Engineer: The target is a DsrE family protein.

Target sequence: MAKVAIIVLADTDTHEGLGRVVNAMEAVKEFKDAHDDVQLIFDGAGPKWIPELEKPDHRAHGLYVAVKDRISGACDFCAGAFGVKDQVVACGVKLAGEYDGHPSFKKLVSQGYQVITF

Starting minibinder: GYHYKYSKEELEEFIRILERLIPELIAEIKSIKDKNDPDYRLAKGFLGNSIDALAIYREQLAKL

Analyst: All structures and binding changes here are computed predictions, not observations.

Engineer: What about Gly1 to Leu, Tyr4 to Gln, Glu28 to Asp and Asn49 to Ser in the binder?

Analyst: Gly1 makes backbone hydrogen bonds with target Ser72 and Lys94, Tyr4 grazes target Cys91, Glu28 salt-bridges target Arg59, and Asn49 rests against target Gly62 and Leu63. The variant is expected to reduce affinity. Ser49 adds a bond to Leu63, but the salt bridge and the backbone bonds of binder residues 1 to 3 disappear, probably outweighing it.

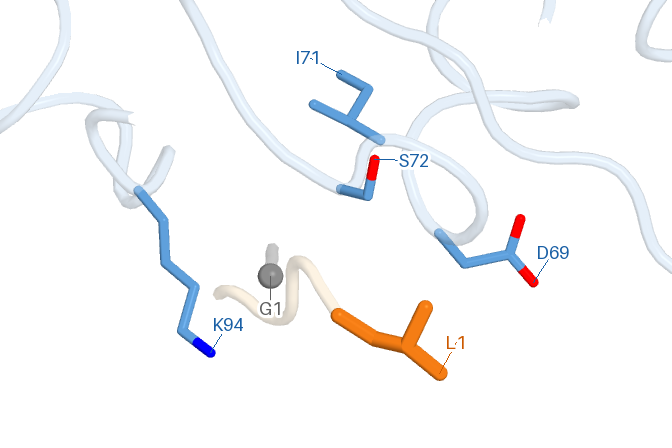
Gly1 to Leu near target Ser72 and Lys94, with old side chains gray, new ones orange and target residues blue. Throughout, dashed lines are the polar contacts of just the one model drawn; the text follows the consensus of the predictions, so the two can differ.

Engineer: And Asn49 to Tyr alone, on the second helix beside target Gly62 and Leu63?

Analyst: That is expected to reduce affinity. Tyrosine keeps both contacts and hydrogen-bonds to target Glu26, so the contacts don't explain the loss.

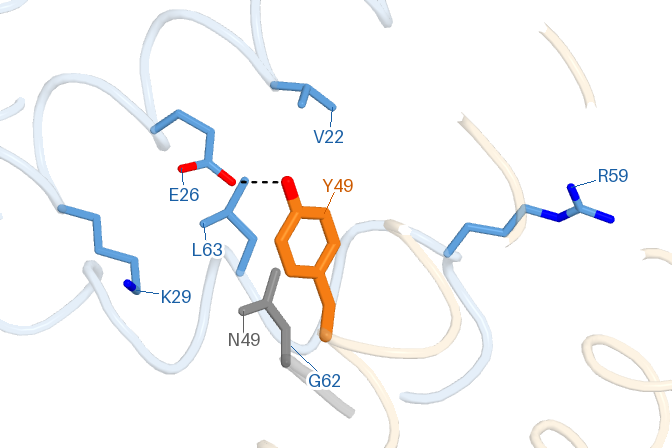
Asn49 to Tyr near target Glu26, Gly62 and Leu63.

Engineer: His3 to Ser, Ile17 to Tyr, Phe46 to Ile and Tyr57 to Ser?

Analyst: On the target, His3 bonds to Gly92, Ile17 touches Pro56 and Asp57, Phe46 covers Val22, Arg59 and Ala60, and Tyr57 bonds to His61. These edits are expected to reduce affinity greatly. No reliable complex emerges to show why.

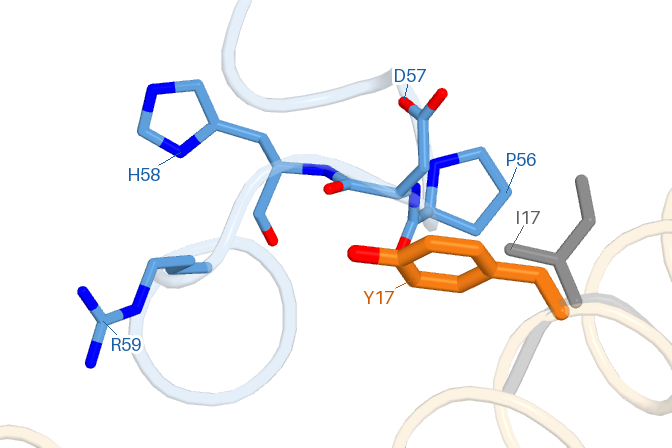
Ile17 to Tyr, overlaid on the incumbent's pose near target Pro56 and Asp57.

Engineer: How about Tyr2 to Gln, His3 to Gln, Leu21 to Ile and Tyr57 to Ser?

Analyst: Tyr2 hydrogen-bonds to target Lys68, pairs backbones with target Ile71 and touches target Gly92 and Val93. Leu21 meets target Asp57, while His3 and Tyr57 bond as described. Sharply reduced affinity is expected, with the binder's placement too uncertain to interpret.

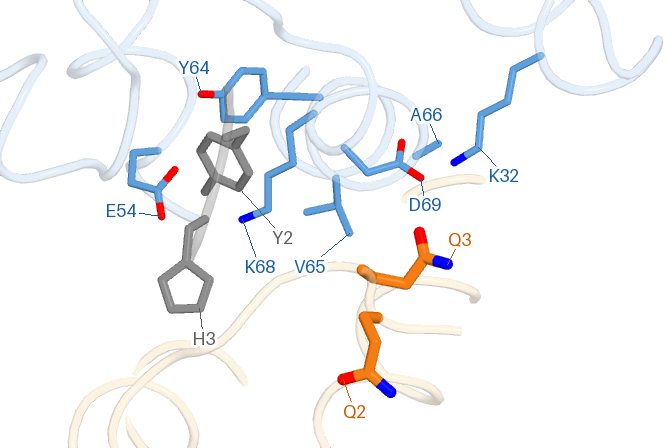
Tyr2 to Gln and His3 to Gln, overlaid on the incumbent's pose with target Lys68 and Asp69.

Engineer: Tyr2 to Phe, Ile17 to Tyr, Glu28 to Asp and Asn49 to Asp?

Analyst: Their target partners include Lys68, Pro56, Arg59 and Gly62, respectively. The set is expected to reduce affinity substantially. Without a dependable pose, no single edit can be blamed.

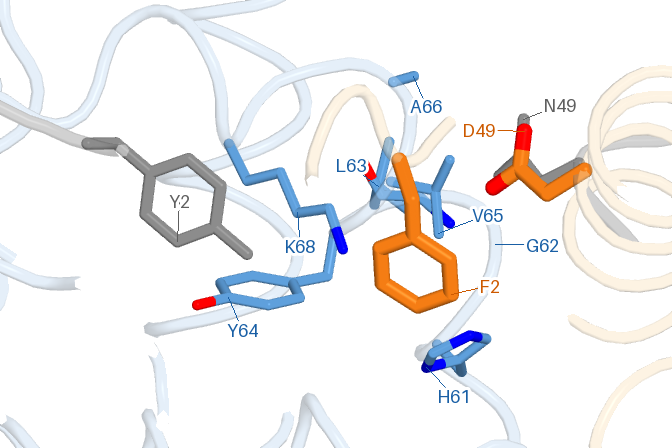
Tyr2 to Phe and Asn49 to Asp, overlaid on the incumbent's pose with target Gly62 and Lys68.

Engineer: What of Tyr2 to Ala, Leu18 to Val, Phe46 to Met and Asn49 to Tyr?

Analyst: Leu18 skims target Pro56, and the others contact target Lys68, Val22 and Gly62, among others. Expected affinity is about unchanged. Ala2 bonds to Lys68's backbone, Met46 reaches target Leu63, and Tyr49 engages target Glu26 and Lys29, perhaps offsetting the loss of Gly1's original bonds.

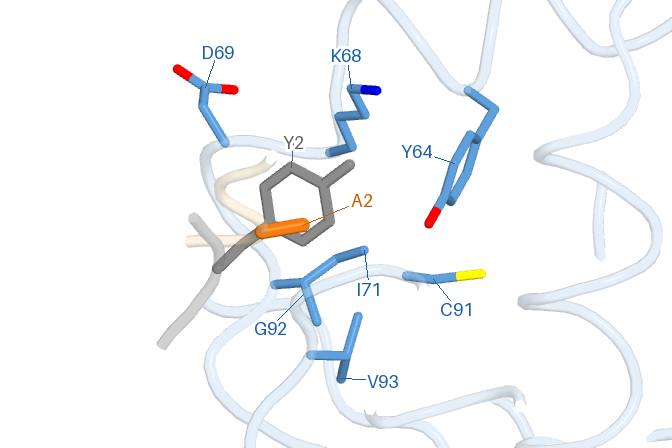
Tyr2 to Ala near target Lys68 and Ile71.

Engineer: Tyr2 to His alone, changing the ring beside target Lys68 and Ile71?

Analyst: Little change in affinity is expected. Histidine touches target Gly92 and bonds to the backbone of target Cys91, which may compensate for the binder loop's lost backbone pairing.

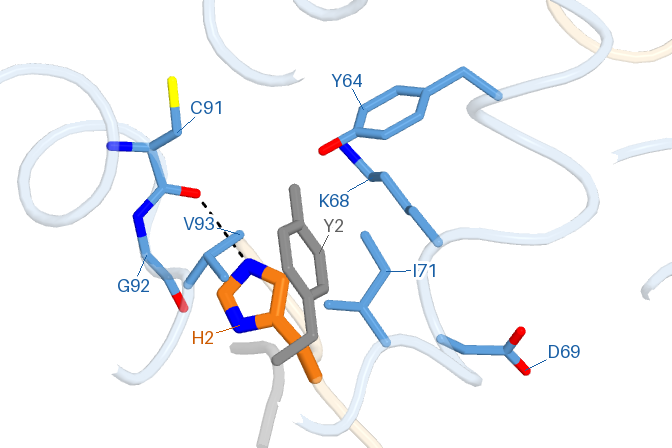
Tyr2 to His near target Lys68, Cys91 and Gly92.

Engineer: Leu21 to Ser, Asn49 to Phe, Ala53 to Leu and Tyr57 to Arg?

Analyst: Ala53 sits against target Val65, and the others meet target Asp57, Gly62 and His61. This is expected to reduce affinity severely. No trustworthy pose results, so crowding at Val65 is only a guess.

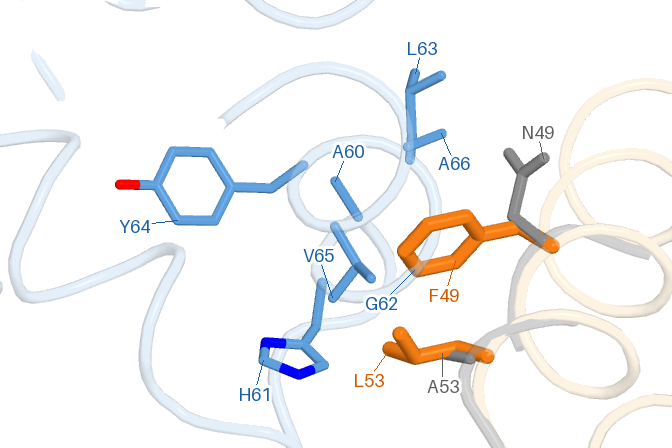
Asn49 to Phe and Ala53 to Leu, overlaid on the incumbent's pose near target Gly62 and Val65.

Engineer: And Tyr4 to Gln alone?

Analyst: This loop tyrosine only brushes target Cys91. The edit is expected to enhance affinity greatly, and this variant becomes the incumbent. Gln4 hydrogen-bonds to the backbone of target Ala90, and Gly1 gains a backbone bond with target Ile71. A flexible amide seems to suit this exposed backbone better than a bulky ring. The first variant had Gln4 without that bond, possibly because its other edits displaced the loop.

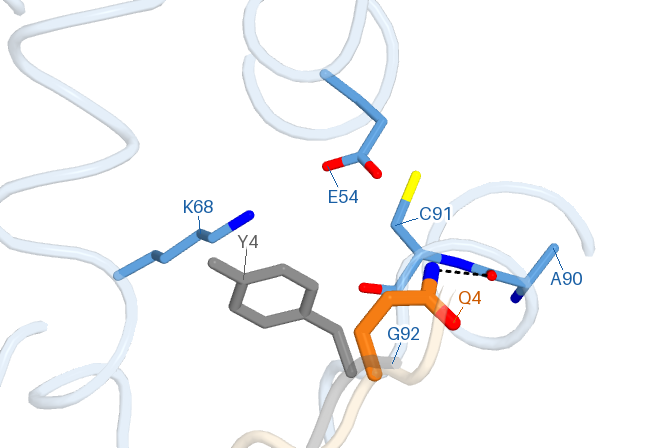
Tyr4 to Gln near target Ala90 and Cys91.

Engineer: Phe14 to Met, where the first helix leans on target Pro56?

Analyst: Affinity is expected to stay similar. Methionine keeps that contact, suggesting either nonpolar side chain can cover the proline.

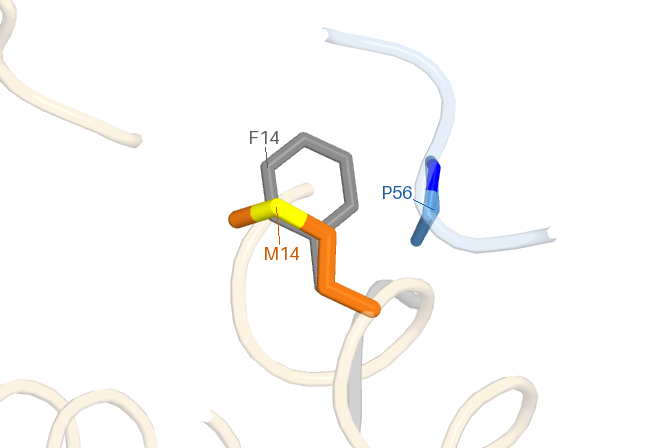
Phe14 to Met beside target Pro56.

Engineer: Gly1 to His, Tyr2 to Asp, Phe14 to Met and Phe46 to Tyr?

Analyst: The first two pair with the target's backbone, and the phenylalanines cover target Pro56 and the Val22 patch. Greatly reduced affinity is expected. His1 and Asp2 have no stable contacts, His3 and Gln4 lose their bonds, and Tyr46 loses Val22. Release of the loop is a likely cause.

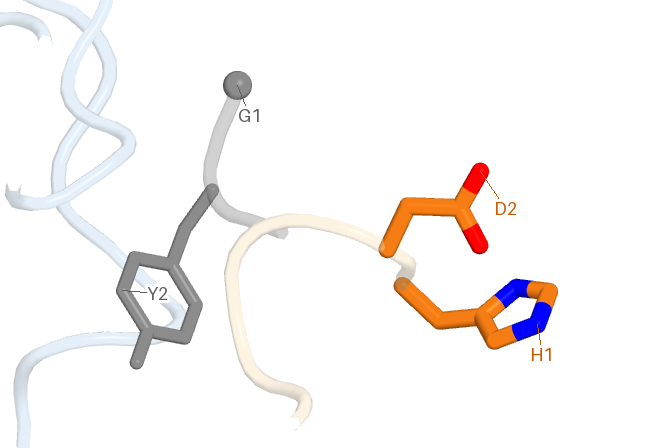
Tyr2 to Asp and Gly1 to His, with the incumbent overlaid on the new pose and no target residue near enough to draw.

Engineer: Tyr2 to Ala, Gln4 to Tyr, Leu21 to Asn and Asn49 to Tyr?

Analyst: Their target partners include Lys68, Ala90, Asp57 and Gly62. The combination is expected to reduce affinity markedly. Tyr49 bonds to target Glu26, but the other three make only glancing contact. Undoing Gln4 and losing loop bonds probably both matter.

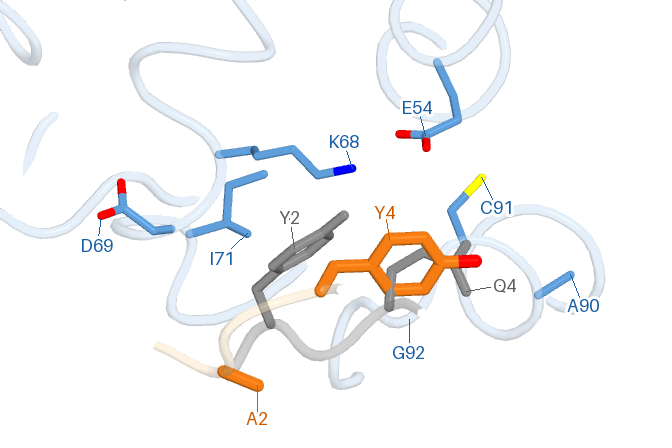
Tyr2 to Ala and Gln4 to Tyr near target Lys68 and Ala90.

Engineer: What about Gly1 to Tyr, Tyr6 to Ile, Ile17 to Val and Phe46 to His?

Analyst: Tyr6 hydrogen-bonds to target Glu54 and Lys68, while the others meet target Ser72, Pro56 and Val22. A large reduction in affinity is expected. The pose is unresolved, though isoleucine cannot supply tyrosine's side-chain hydrogen bonds.

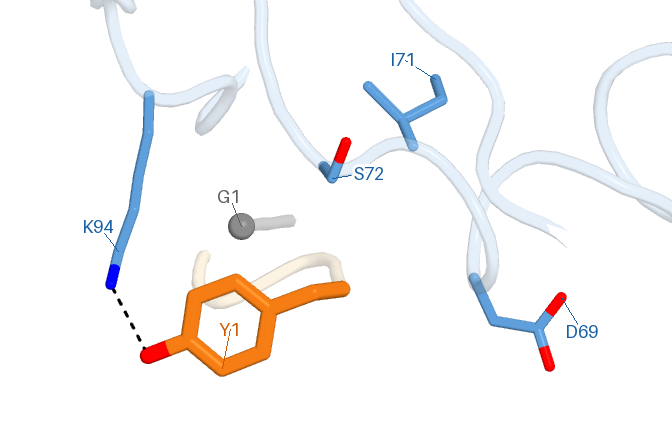
Gly1 to Tyr with target Ile71, Ser72 and Lys94.

Engineer: Leu21 to Asn, Gly45 to Arg, Asn49 to Tyr and Glu59 to Arg?

Analyst: Leu21 touches target Asp57 and Asn49 touches target Gly62 and Leu63, while binder Gly45 and Glu59 have no lasting contacts. The variant is expected to enhance affinity, and all four edits join the incumbent. Asn21 hydrogen-bonds to Asp57, Arg45 salt-bridges target Glu26, and Tyr49 hydrogen-bonds to that same glutamate. Binder Arg59 stays unengaged. Polar partners for the two acids plausibly help, but no edit earns individual credit, and Tyr49 alone was unfavorable.

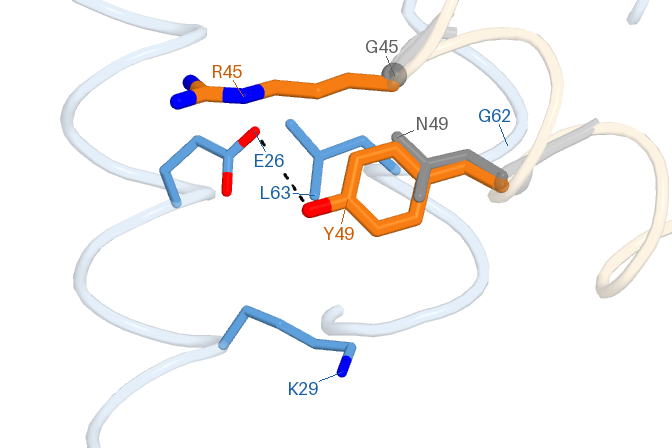
Asn49 to Tyr and Gly45 to Arg near target Glu26 and Leu63.

Engineer: Tyr2 to Ser, Leu18 to Ala, Phe46 to Met and Ser50 to Ala?

Analyst: Tyr2 holds target Lys68, Phe46 covers the target's Val22 patch, and Leu18 and Ser50 graze target Pro56 and Gly62. This is expected to reduce affinity steeply. Ser2 bonds to target Lys68 and Cys91, but Met46 touches only target Leu63 and several loop bonds vanish. Both losses may contribute.

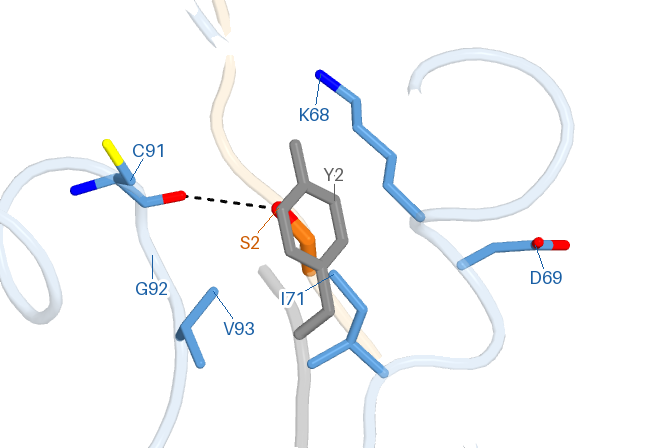
Tyr2 to Ser near target Lys68 and Cys91.

Engineer: Tyr2 to Ala alone, removing the ring against target Lys68 and Gly92?

Analyst: It is expected to reduce affinity. Ala2 still contacts Lys68, but Gly1 loses target Ser72 and Lys94, and Tyr6 no longer rests against target Glu54. A ring may help seat the loop, consistent with histidine being tolerated. Other edits perhaps masked alanine's cost in the earlier neutral variant.

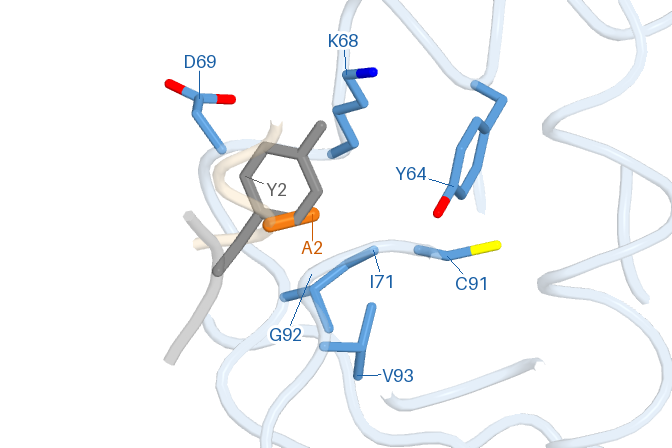
Tyr2 to Ala near target Lys68, Ile71 and Gly92.

Engineer: Which design is best overall?

Analyst: The one carrying Tyr4 to Gln, Leu21 to Asn, Gly45 to Arg, Asn49 to Tyr and Glu59 to Arg. Together these are expected to enhance affinity greatly over the start, with a confidently modelled interface.

Final sequence: GYHQKYSKEELEEFIRILERNIPELIAEIKSIKDKNDPDYRLAKRFLGYSIDALAIYRRQLAKL

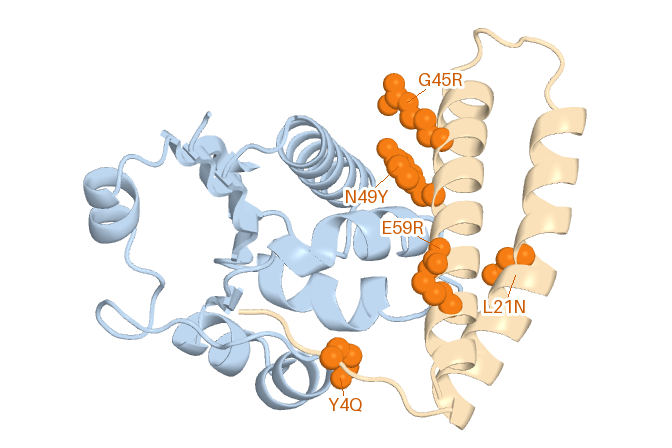
The final complex, with the target pale blue, the binder pale orange and changed side chains as orange spheres.

Engineer: What does this target want from a binder?

Analyst: The predictions favor an N-terminal loop that hydrogen-bonds to the target's backbone, with glycine at 1, a ring at 2 and, most clearly, glutamine at 4. Beside it, Tyr6 bridges target Glu54 and Lys68.

On the helices, they favor nonpolar residues at 14 and 17 over target Pro56, Phe46 over target Val22 and Ala53 against target Val65. Polar pairings complete the interface: Arg20 and Asn21 with target Asp57, Arg45 and Tyr49 together with target Glu26, Glu28 with target Arg59, and Tyr57 with target His61.

They disfavor tyrosine at 4, alanine alone at 2 and tyrosine alone at 49. Bulk at 1 and replacing Tyr57 also look risky, though that evidence comes only from combined edits.